# Reading the interface of a minibinder against a DUF2383 domain-containing protein

The starting design is an 86-residue minibinder that lays its second and third helices against a helical face of the target, a DUF2383 domain-containing protein.

Target sequence: MQTTIEKAREKSHEETVTNLQHLLEKNYDAEKGYKEAMVKAKDVNLKEYLKNKSALRNRFATEISDVLVNLNEKPNESGSAAGSLHRTWMNVKESLSSDKDEAILEECIRGEKASVEEYQEVLDSKNFTPEITSMIANQKLEVEKSLNTIERLEDLA

Starting binder: SMSEAEKAAVELKEKKRLLEESEAMVQEAIDIAISKKDKKLTKKLKALAAALKKINPYTTTLSEVKQFHSMMEEMLRLVRKKAAAQ

Folding the sequences together gives this model.
């Protein structure tokens, strides 16, 4: 028979894990999307930008996975239907665009803005220890840094 | 004020509505591409429709569904623009 305190601890753990698994999935989807975009891009500076973004998202995924393991949870490694939809959308947009590299960059910026919102929603849940909160907030900040300076393809030169 | 259960039910209903609208927009785009005999675009739009059908409103956030809906609005706008130029 569970006490009220034990029920609250289990609920808090479940919410923490749910939010972390959600962010992990988003970072794997982002990593995969940036890799695919990098292969398609022609501009050398855009390829380098996408490579660096993919590597950053892999590092974020590793950081989140390590936290999940420390919580005695198995990190989810499968892709999402949302990620697949996003990549399929990219194929359509690219084919409808006269400037393929600008379309790729435009979608990367849109995805980065969406990612900031998703990170903020997770932070707003307030279900984390200070250490986990700091990790999530720092990842959000790193995403935000590039958004302030990059809008067009020439900004990468 | 609404309970958490009532908020979740309202949210789920809105997600389902937005997904239905999104599917309708992709179908309109497919119809346009077929009418213009654009086989390559038709194939890509059908792949997009299939991917959209796999979205589960129970496991997808409202924020995500709104983003997908906005993407489909942009997709339809681009398809209409291309068709008008032909």

The binder's Leu41, Leu48, Leu52, Met71 and Met75 help cover a largely nonpolar strip running through target Leu85, Trp89, Val92 and Leu96. Binder Glu64 and Glu74 form salt bridges with target Lys26 and Lys93, respectively.

All structures and binding effects here are computed, not measured. Each variant changes the binder and is compared with the parent sequence, the best design up to that point.

## 1. Arg17→Lys and Lys44→Leu

Arg17, in helix 1, has no steady target contact, while Lys44, in helix 2, rests on target Ser95. Would these changes make the binder better?

Probably not; predicted binding looks unchanged, and the parent stays. Lys17 also finds no lasting partner, and Leu44 shifts to target Asn91, apparently an even trade.

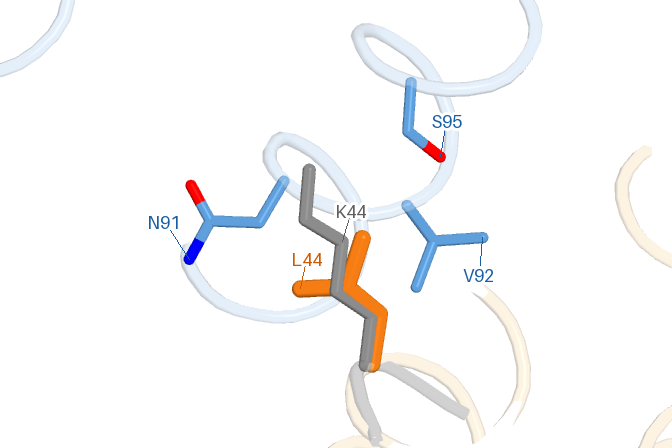
Lys44→Leu near target Asn91, Val92 and Ser95, with the old side chain gray, the new one orange and target residues blue. Throughout, dashed lines are the polar contacts of just the one model drawn; the text goes by what most predictions agree on, which may be fewer bonds.

## 2. Ser63→Ile and Ser70→Glu

In helix 3, Ser63 only grazes target Glu117 and Glu121, and Ser70 has no steady partner. After both changes, how well does the binder bind?

Better than before, by prediction, and both are carried forward. Ile63 packs against target Glu117, Glu118 and Glu121, plausibly using their nonpolar stems. Glu70 brushes target Arg110, which gains a salt bridge to binder Glu74. Either change could account for the gain.

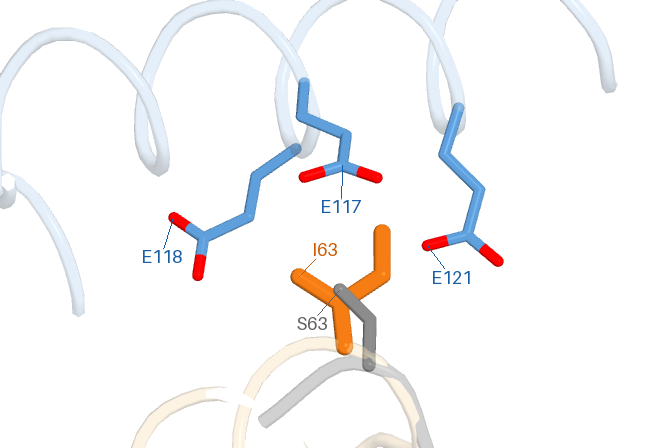
Ser63→Ile beside target Glu117, Glu118 and Glu121.

## 3. Phe68→Ala

Phe68, in helix 3, lies against target Ala82 and Leu85. Does the alanine version improve on the parent sequence?

Yes, predicted binding improves, and Ala68 is kept. It scarcely reaches target Leu85, but binder Met71 now packs there, and binder Ile55 and Glu64 settle on target Ala82. Although contacts with target Val92 and Leu96 are lost, removing the bulky ring may let its neighbors fit better.

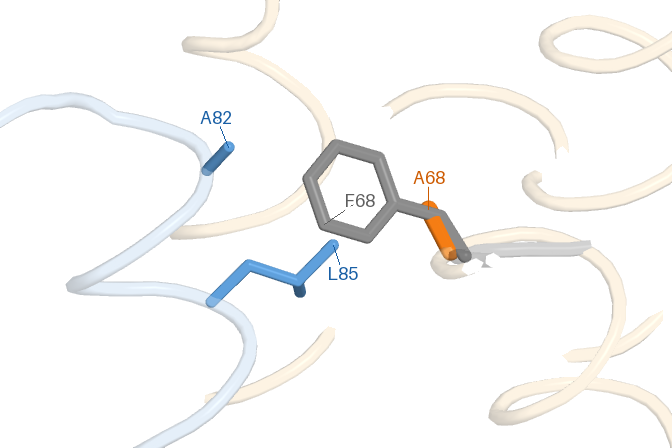
Phe68→Ala beside target Ala82 and Leu85.

## 4. Glu64→Val

Glu64, in helix 3, bridges to target Lys26 and touches Ala82, but sits near the target's like-charged Glu118. Would swapping in valine improve the design?

No, the prediction is a large setback. Val64 only skims target His22, Ala82 and Glu118, and binder Glu70 and Met71 lose contacts with target Arg110. The Lys26 salt bridge seems to be worth more than any relief from repulsion.

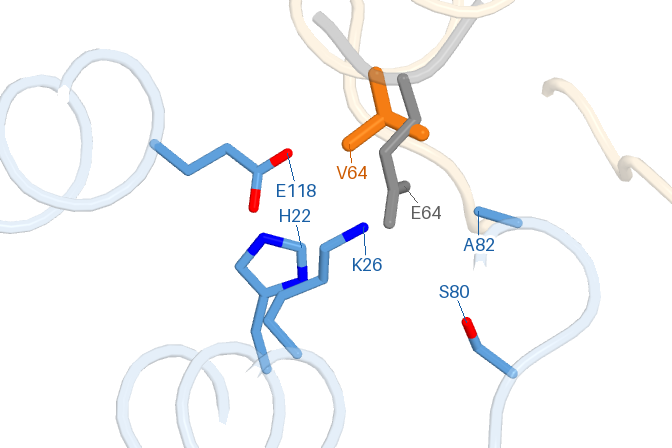
Glu64→Val among target His22, Lys26, Ala82 and Glu118.

## 5. Met71→Phe and Glu74→Met

In helix 3, Met71 contacts target Leu85, His86, Trp89 and Arg110. Binder Glu74 lies on target Trp89 and bridges to Lys93 and Arg110. Is binding preserved, improved or reduced by replacing both?

Reduced, in the model. Phe71 keeps only target His86 and Trp89, while Met74 touches Trp89 and Arg110 but cannot form salt bridges. Lost packing and lost charge pairing may both contribute.

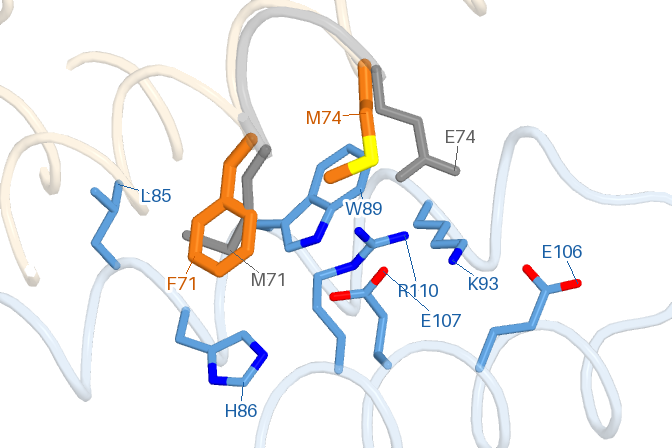
Met71→Phe and Glu74→Met with target Leu85, His86, Trp89, Lys93 and Arg110.

## 6. Ala68→Gly

Ala68 makes only glancing contact with target Leu85. Does trimming it to glycine make a better binder?

No, it is predicted to be no different, so alanine stays. Gly68 has the same faint contact, suggesting that the methyl group adds little to the interface.

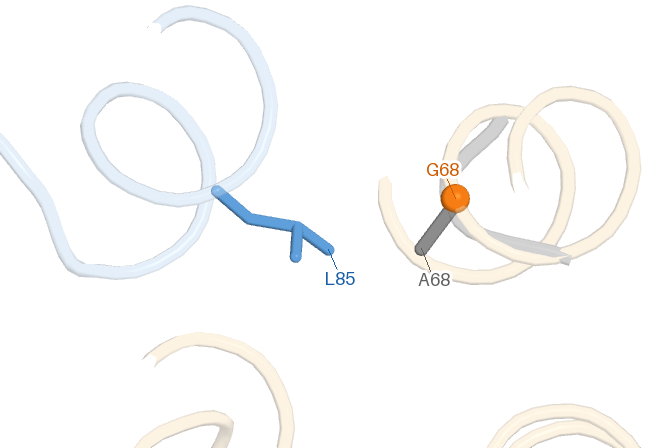
Ala68→Gly beside target Leu85.

## 7. Leu48→Phe and Gln67→Phe

Leu48, in helix 2, nestles among target Leu85, Thr88, Trp89 and Val92. Gln67, in helix 3, leans on target Arg110. Would two aromatic rings make the binder better?

Probably not; the prediction looks worse. Phe48 keeps the same partners and Phe67 spreads over target His86, Arg110, Gly111 and Ala114, but binder Glu70 and Met71 lose their hold on Arg110. Added bulk may displace useful contacts, though neither ring is tested alone.

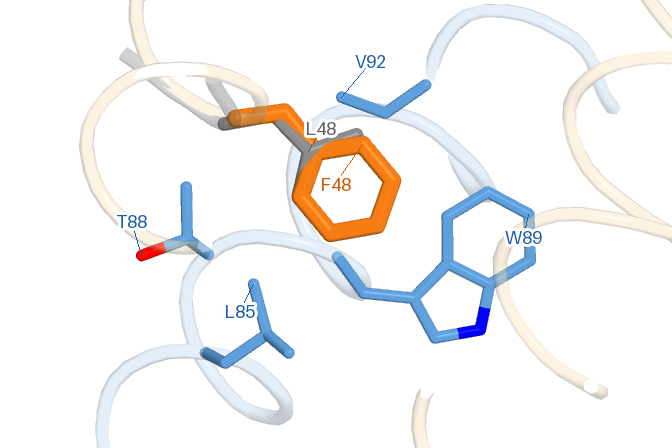
Leu48→Phe among target Leu85, Thr88, Trp89 and Val92.

## 8. Lys13→Ala and Glu70→Asp

Lys13, in helix 1, has no lasting target contact, while Glu70 bridges to target Arg110 in the current parent. How well does the binder bind after these changes?

About as well as before, by prediction, and neither is kept. Ala13 stays out of contact, and the shorter Asp70 hardly reaches target Arg110, so this salt bridge appears dispensable.

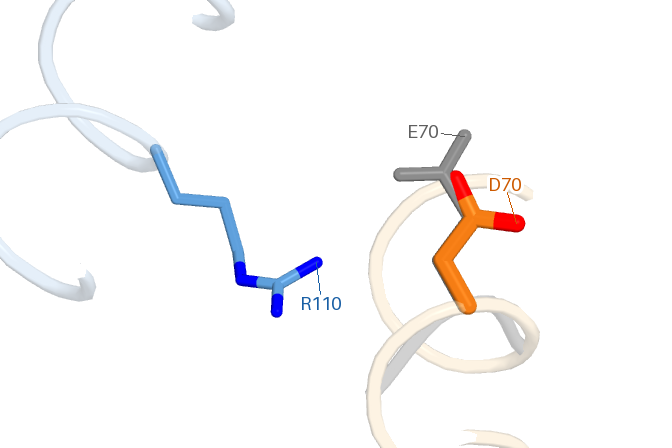
Glu70→Asp beside target Arg110.

## 9. Lys44→Leu and Ile63→Val

Lys44 rests on target Ser95, and Ile63 on target Glu117, Glu118 and Glu121. Does this variant bind better than the parent sequence?

No, predicted binding declines. Leu44 moves onto target Val92, while Val63 only brushes the glutamates. Since Lys44→Leu looks harmless in variant 1, the shorter reach of valine is the likelier cause, though this pair cannot prove it.

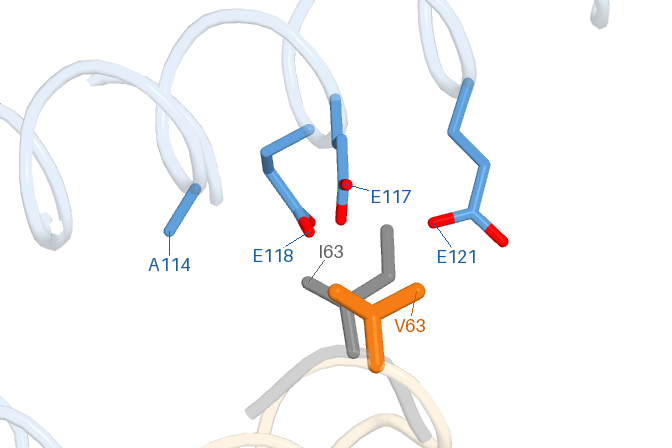
Ile63→Val near target Ala114, Glu117, Glu118 and Glu121.

## 10. Glu74→Phe

Glu74 touches target Trp89 and pairs with Lys93 and Arg110, yet lies close to the target's acidic Glu106 and Glu107. Would switching to phenylalanine be an improvement?

No, a large setback is predicted. Phe74 packs against target Trp89 and Lys93, but both salt bridges vanish, as does that of binder Glu70. Nonpolar contact apparently cannot replace charge pairing here.

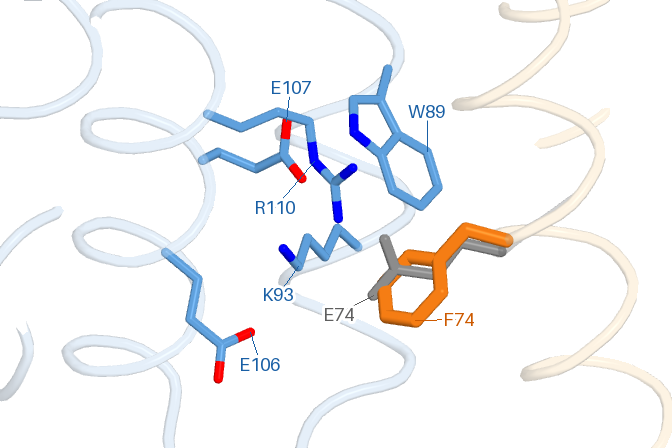
Glu74→Phe among target Trp89, Lys93, Glu106, Glu107 and Arg110.

## 11. Ile63→Lys

Ile63 lies across target Glu117, Glu118 and Glu121. With a positive charge facing them, is binding preserved, improved or reduced?

Greatly reduced, in the model. Lys63 forms salt bridges with target Glu117 and Glu121 but packs only against the latter, and binder Glu70 and Glu74 both lose their bridges to target Arg110. The new charge pairs probably fail to repay these losses.

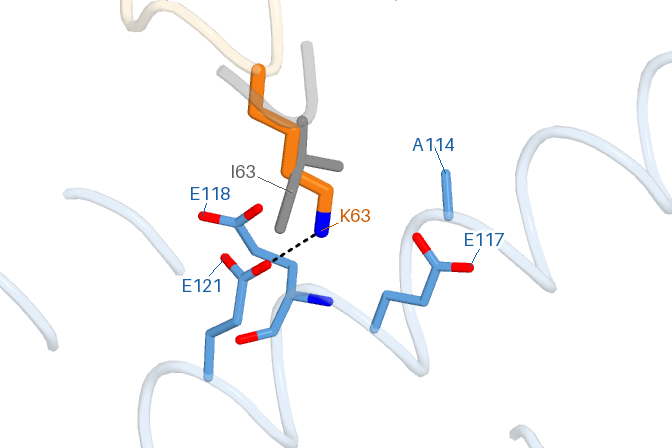
Ile63→Lys near target Ala114, Glu117, Glu118 and Glu121.

## 12. Glu74→Arg

Glu74 bridges to target Lys93 and Arg110, with the target's Glu106 and Glu107 nearby. Does reversing its charge make a better binder?

No, it is predicted to make a worse one. Arg74 pairs with target Glu107 but gives up the original bridges and the Trp89 contact, and presses against the positive Arg110. This mixed patch seems to suit an acid better.

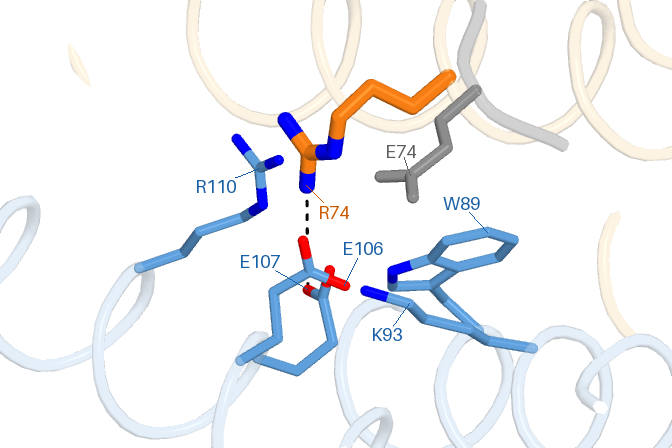
Glu74→Arg among target Trp89, Lys93, Glu106, Glu107 and Arg110.

## 13. Lys82→Ile

Lys82, near the end of helix 3, just grazes target Leu96. Would isoleucine make the binder better?

Probably, yes; predicted binding improves, and Ile82 joins the parent sequence. It packs against target Leu96, likely giving that end of the nonpolar strip a better-matched cover. Elsewhere, binder Lys44 gains a hydrogen bond to target Ser95, while binder Leu48 loses contact with target Val92.

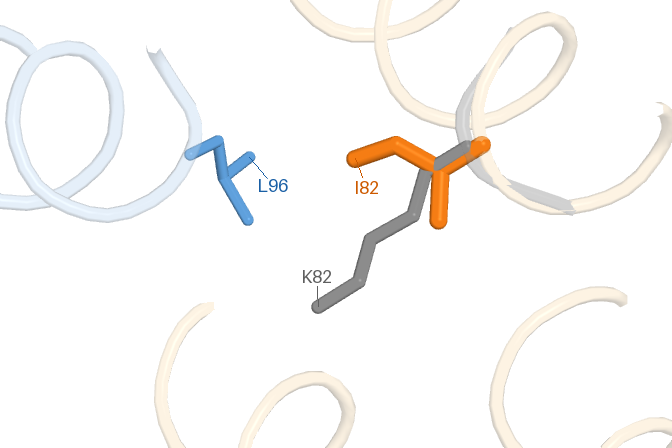
Lys82→Ile beside target Leu96.

## 14. Met71→Phe

Met71 sits among target Leu85, His86, Trp89 and Arg110. With phenylalanine here as the only change, how well does the binder bind?

Less well than before, by prediction. Phe71 touches the same residues, so its own contacts do not explain the decline. Binder Gln67 loses contact with target Arg110, hinting that a rigid ring fits less easily than flexible methionine.

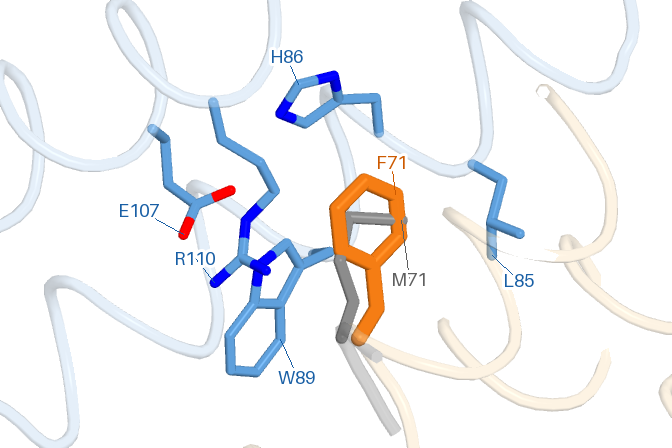
Met71→Phe among target Leu85, His86, Trp89 and Arg110.

## 15. Lys54→Leu and Met75→Leu

Lys54, in helix 2, skims target Ala81, and Met75, in helix 3, rests on target Trp89. Does the version with two leucines bind better?

No, predicted binding is on a par, and the parent stays. Each leucine keeps the contact of the residue it replaces, suggesting that either methionine or leucine can cover this side of target Trp89.

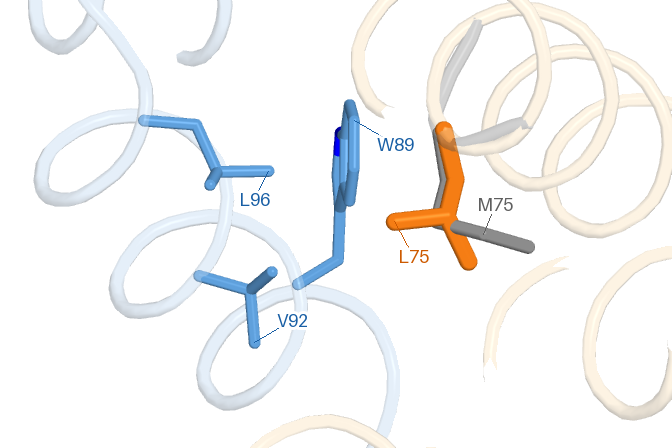
Met75→Leu near target Trp89, Val92 and Leu96.

## 16. Ile63→Asn and Met71→Phe

Ile63 covers target Glu117, Glu118 and Glu121, while Met71 contacts target Leu85, His86, Trp89 and Arg110. Would trading the parent for this variant improve the design?

No, a setback is predicted. Asn63 exchanges the packing for a hydrogen bond to target Glu121, and Phe71 misses target Leu85. Because Met71→Phe is unfavorable alone, the asparagine's share is uncertain.

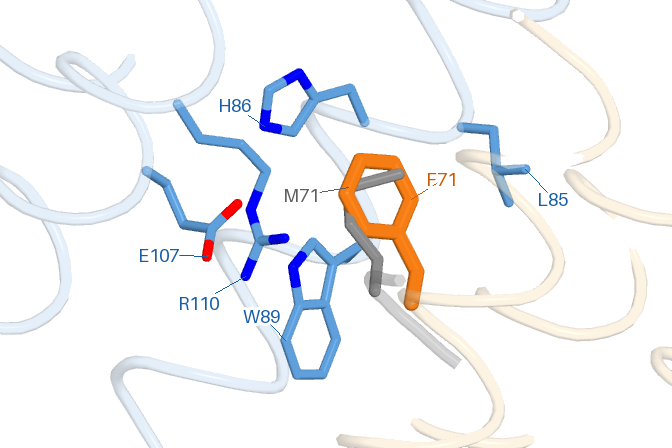
Met71→Phe in this variant, with target Leu85, His86, Trp89 and Arg110.

## 17. Glu64→Lys

Glu64 pairs with target Lys26 and touches Ala82, amid the target's acidic Glu25, Asp29 and Glu118. Is binding preserved, improved or reduced by reversing its charge?

Reduced, in the model. Lys64 bridges to target Glu25 and packs against Ala82 and Glu118, but the Lys26 bridge is gone, and binder Gln67 and Glu70 lose contacts with target Arg110. As with valine, giving up Lys26 is a likely cost.

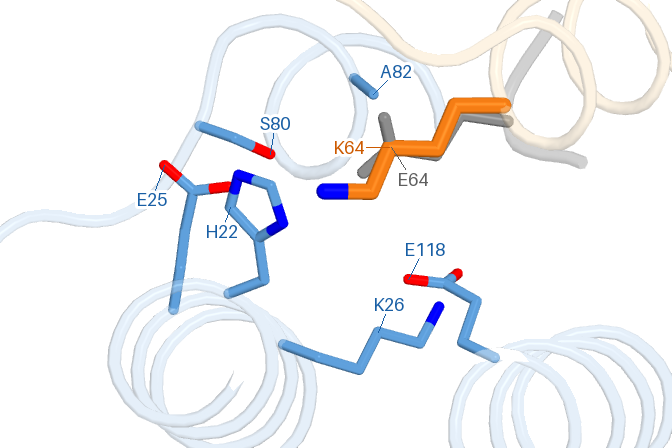
Glu64→Lys among target Glu25, Lys26, Ala82 and Glu118.

## What the target wants from a binder

The best design carries Ser63→Ile, Phe68→Ala, Ser70→Glu and Lys82→Ile. It is predicted to bind far better than the start, and its interface is modelled with confidence.

Final binder: SMSEAEKAAVELKEKKRLLEESEAMVQEAIDIAISKKDKKLTKKLKALAAALKKINPYTTTLIEVKQAHEMMEEMLRLVRKIAAAQ

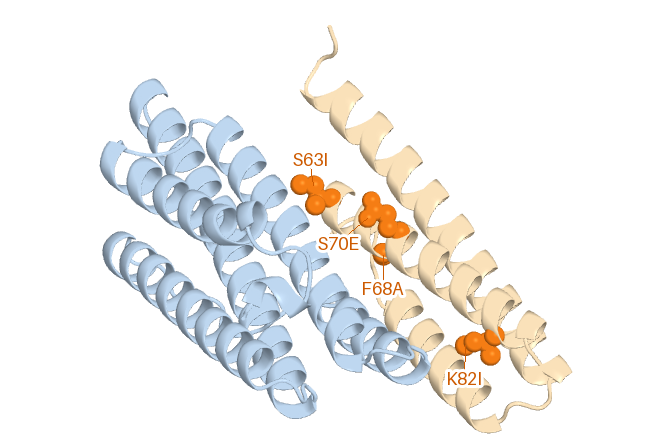
The final complex, with the target pale blue, the binder pale orange and side chains that differ from the start as orange spheres.

The predictions favor nonpolar cover along target Leu85, Trp89 and Leu96, supplied by binder Leu41, Leu48, Ala51, Leu52, Ile55, Met71, Met75 and Ile82. They prefer methionine to phenylalanine at binder position 71, isoleucine to lysine at 82, and a small residue at 68, while 75 appears to accept leucine. At 63 they favor isoleucine, which packs well even against the target's glutamates.

They also favor glutamate at binder positions 64 and 74, the first paired with target Lys26 and the second with target Lys93 and Arg110; the salt bridge from position 70 seems less important. The changes to avoid, on these predictions, are neutralizing or reversing the charges at 64 and 74, placing lysine at 63, and adding aromatic bulk at 71 or at 48 and 67 together.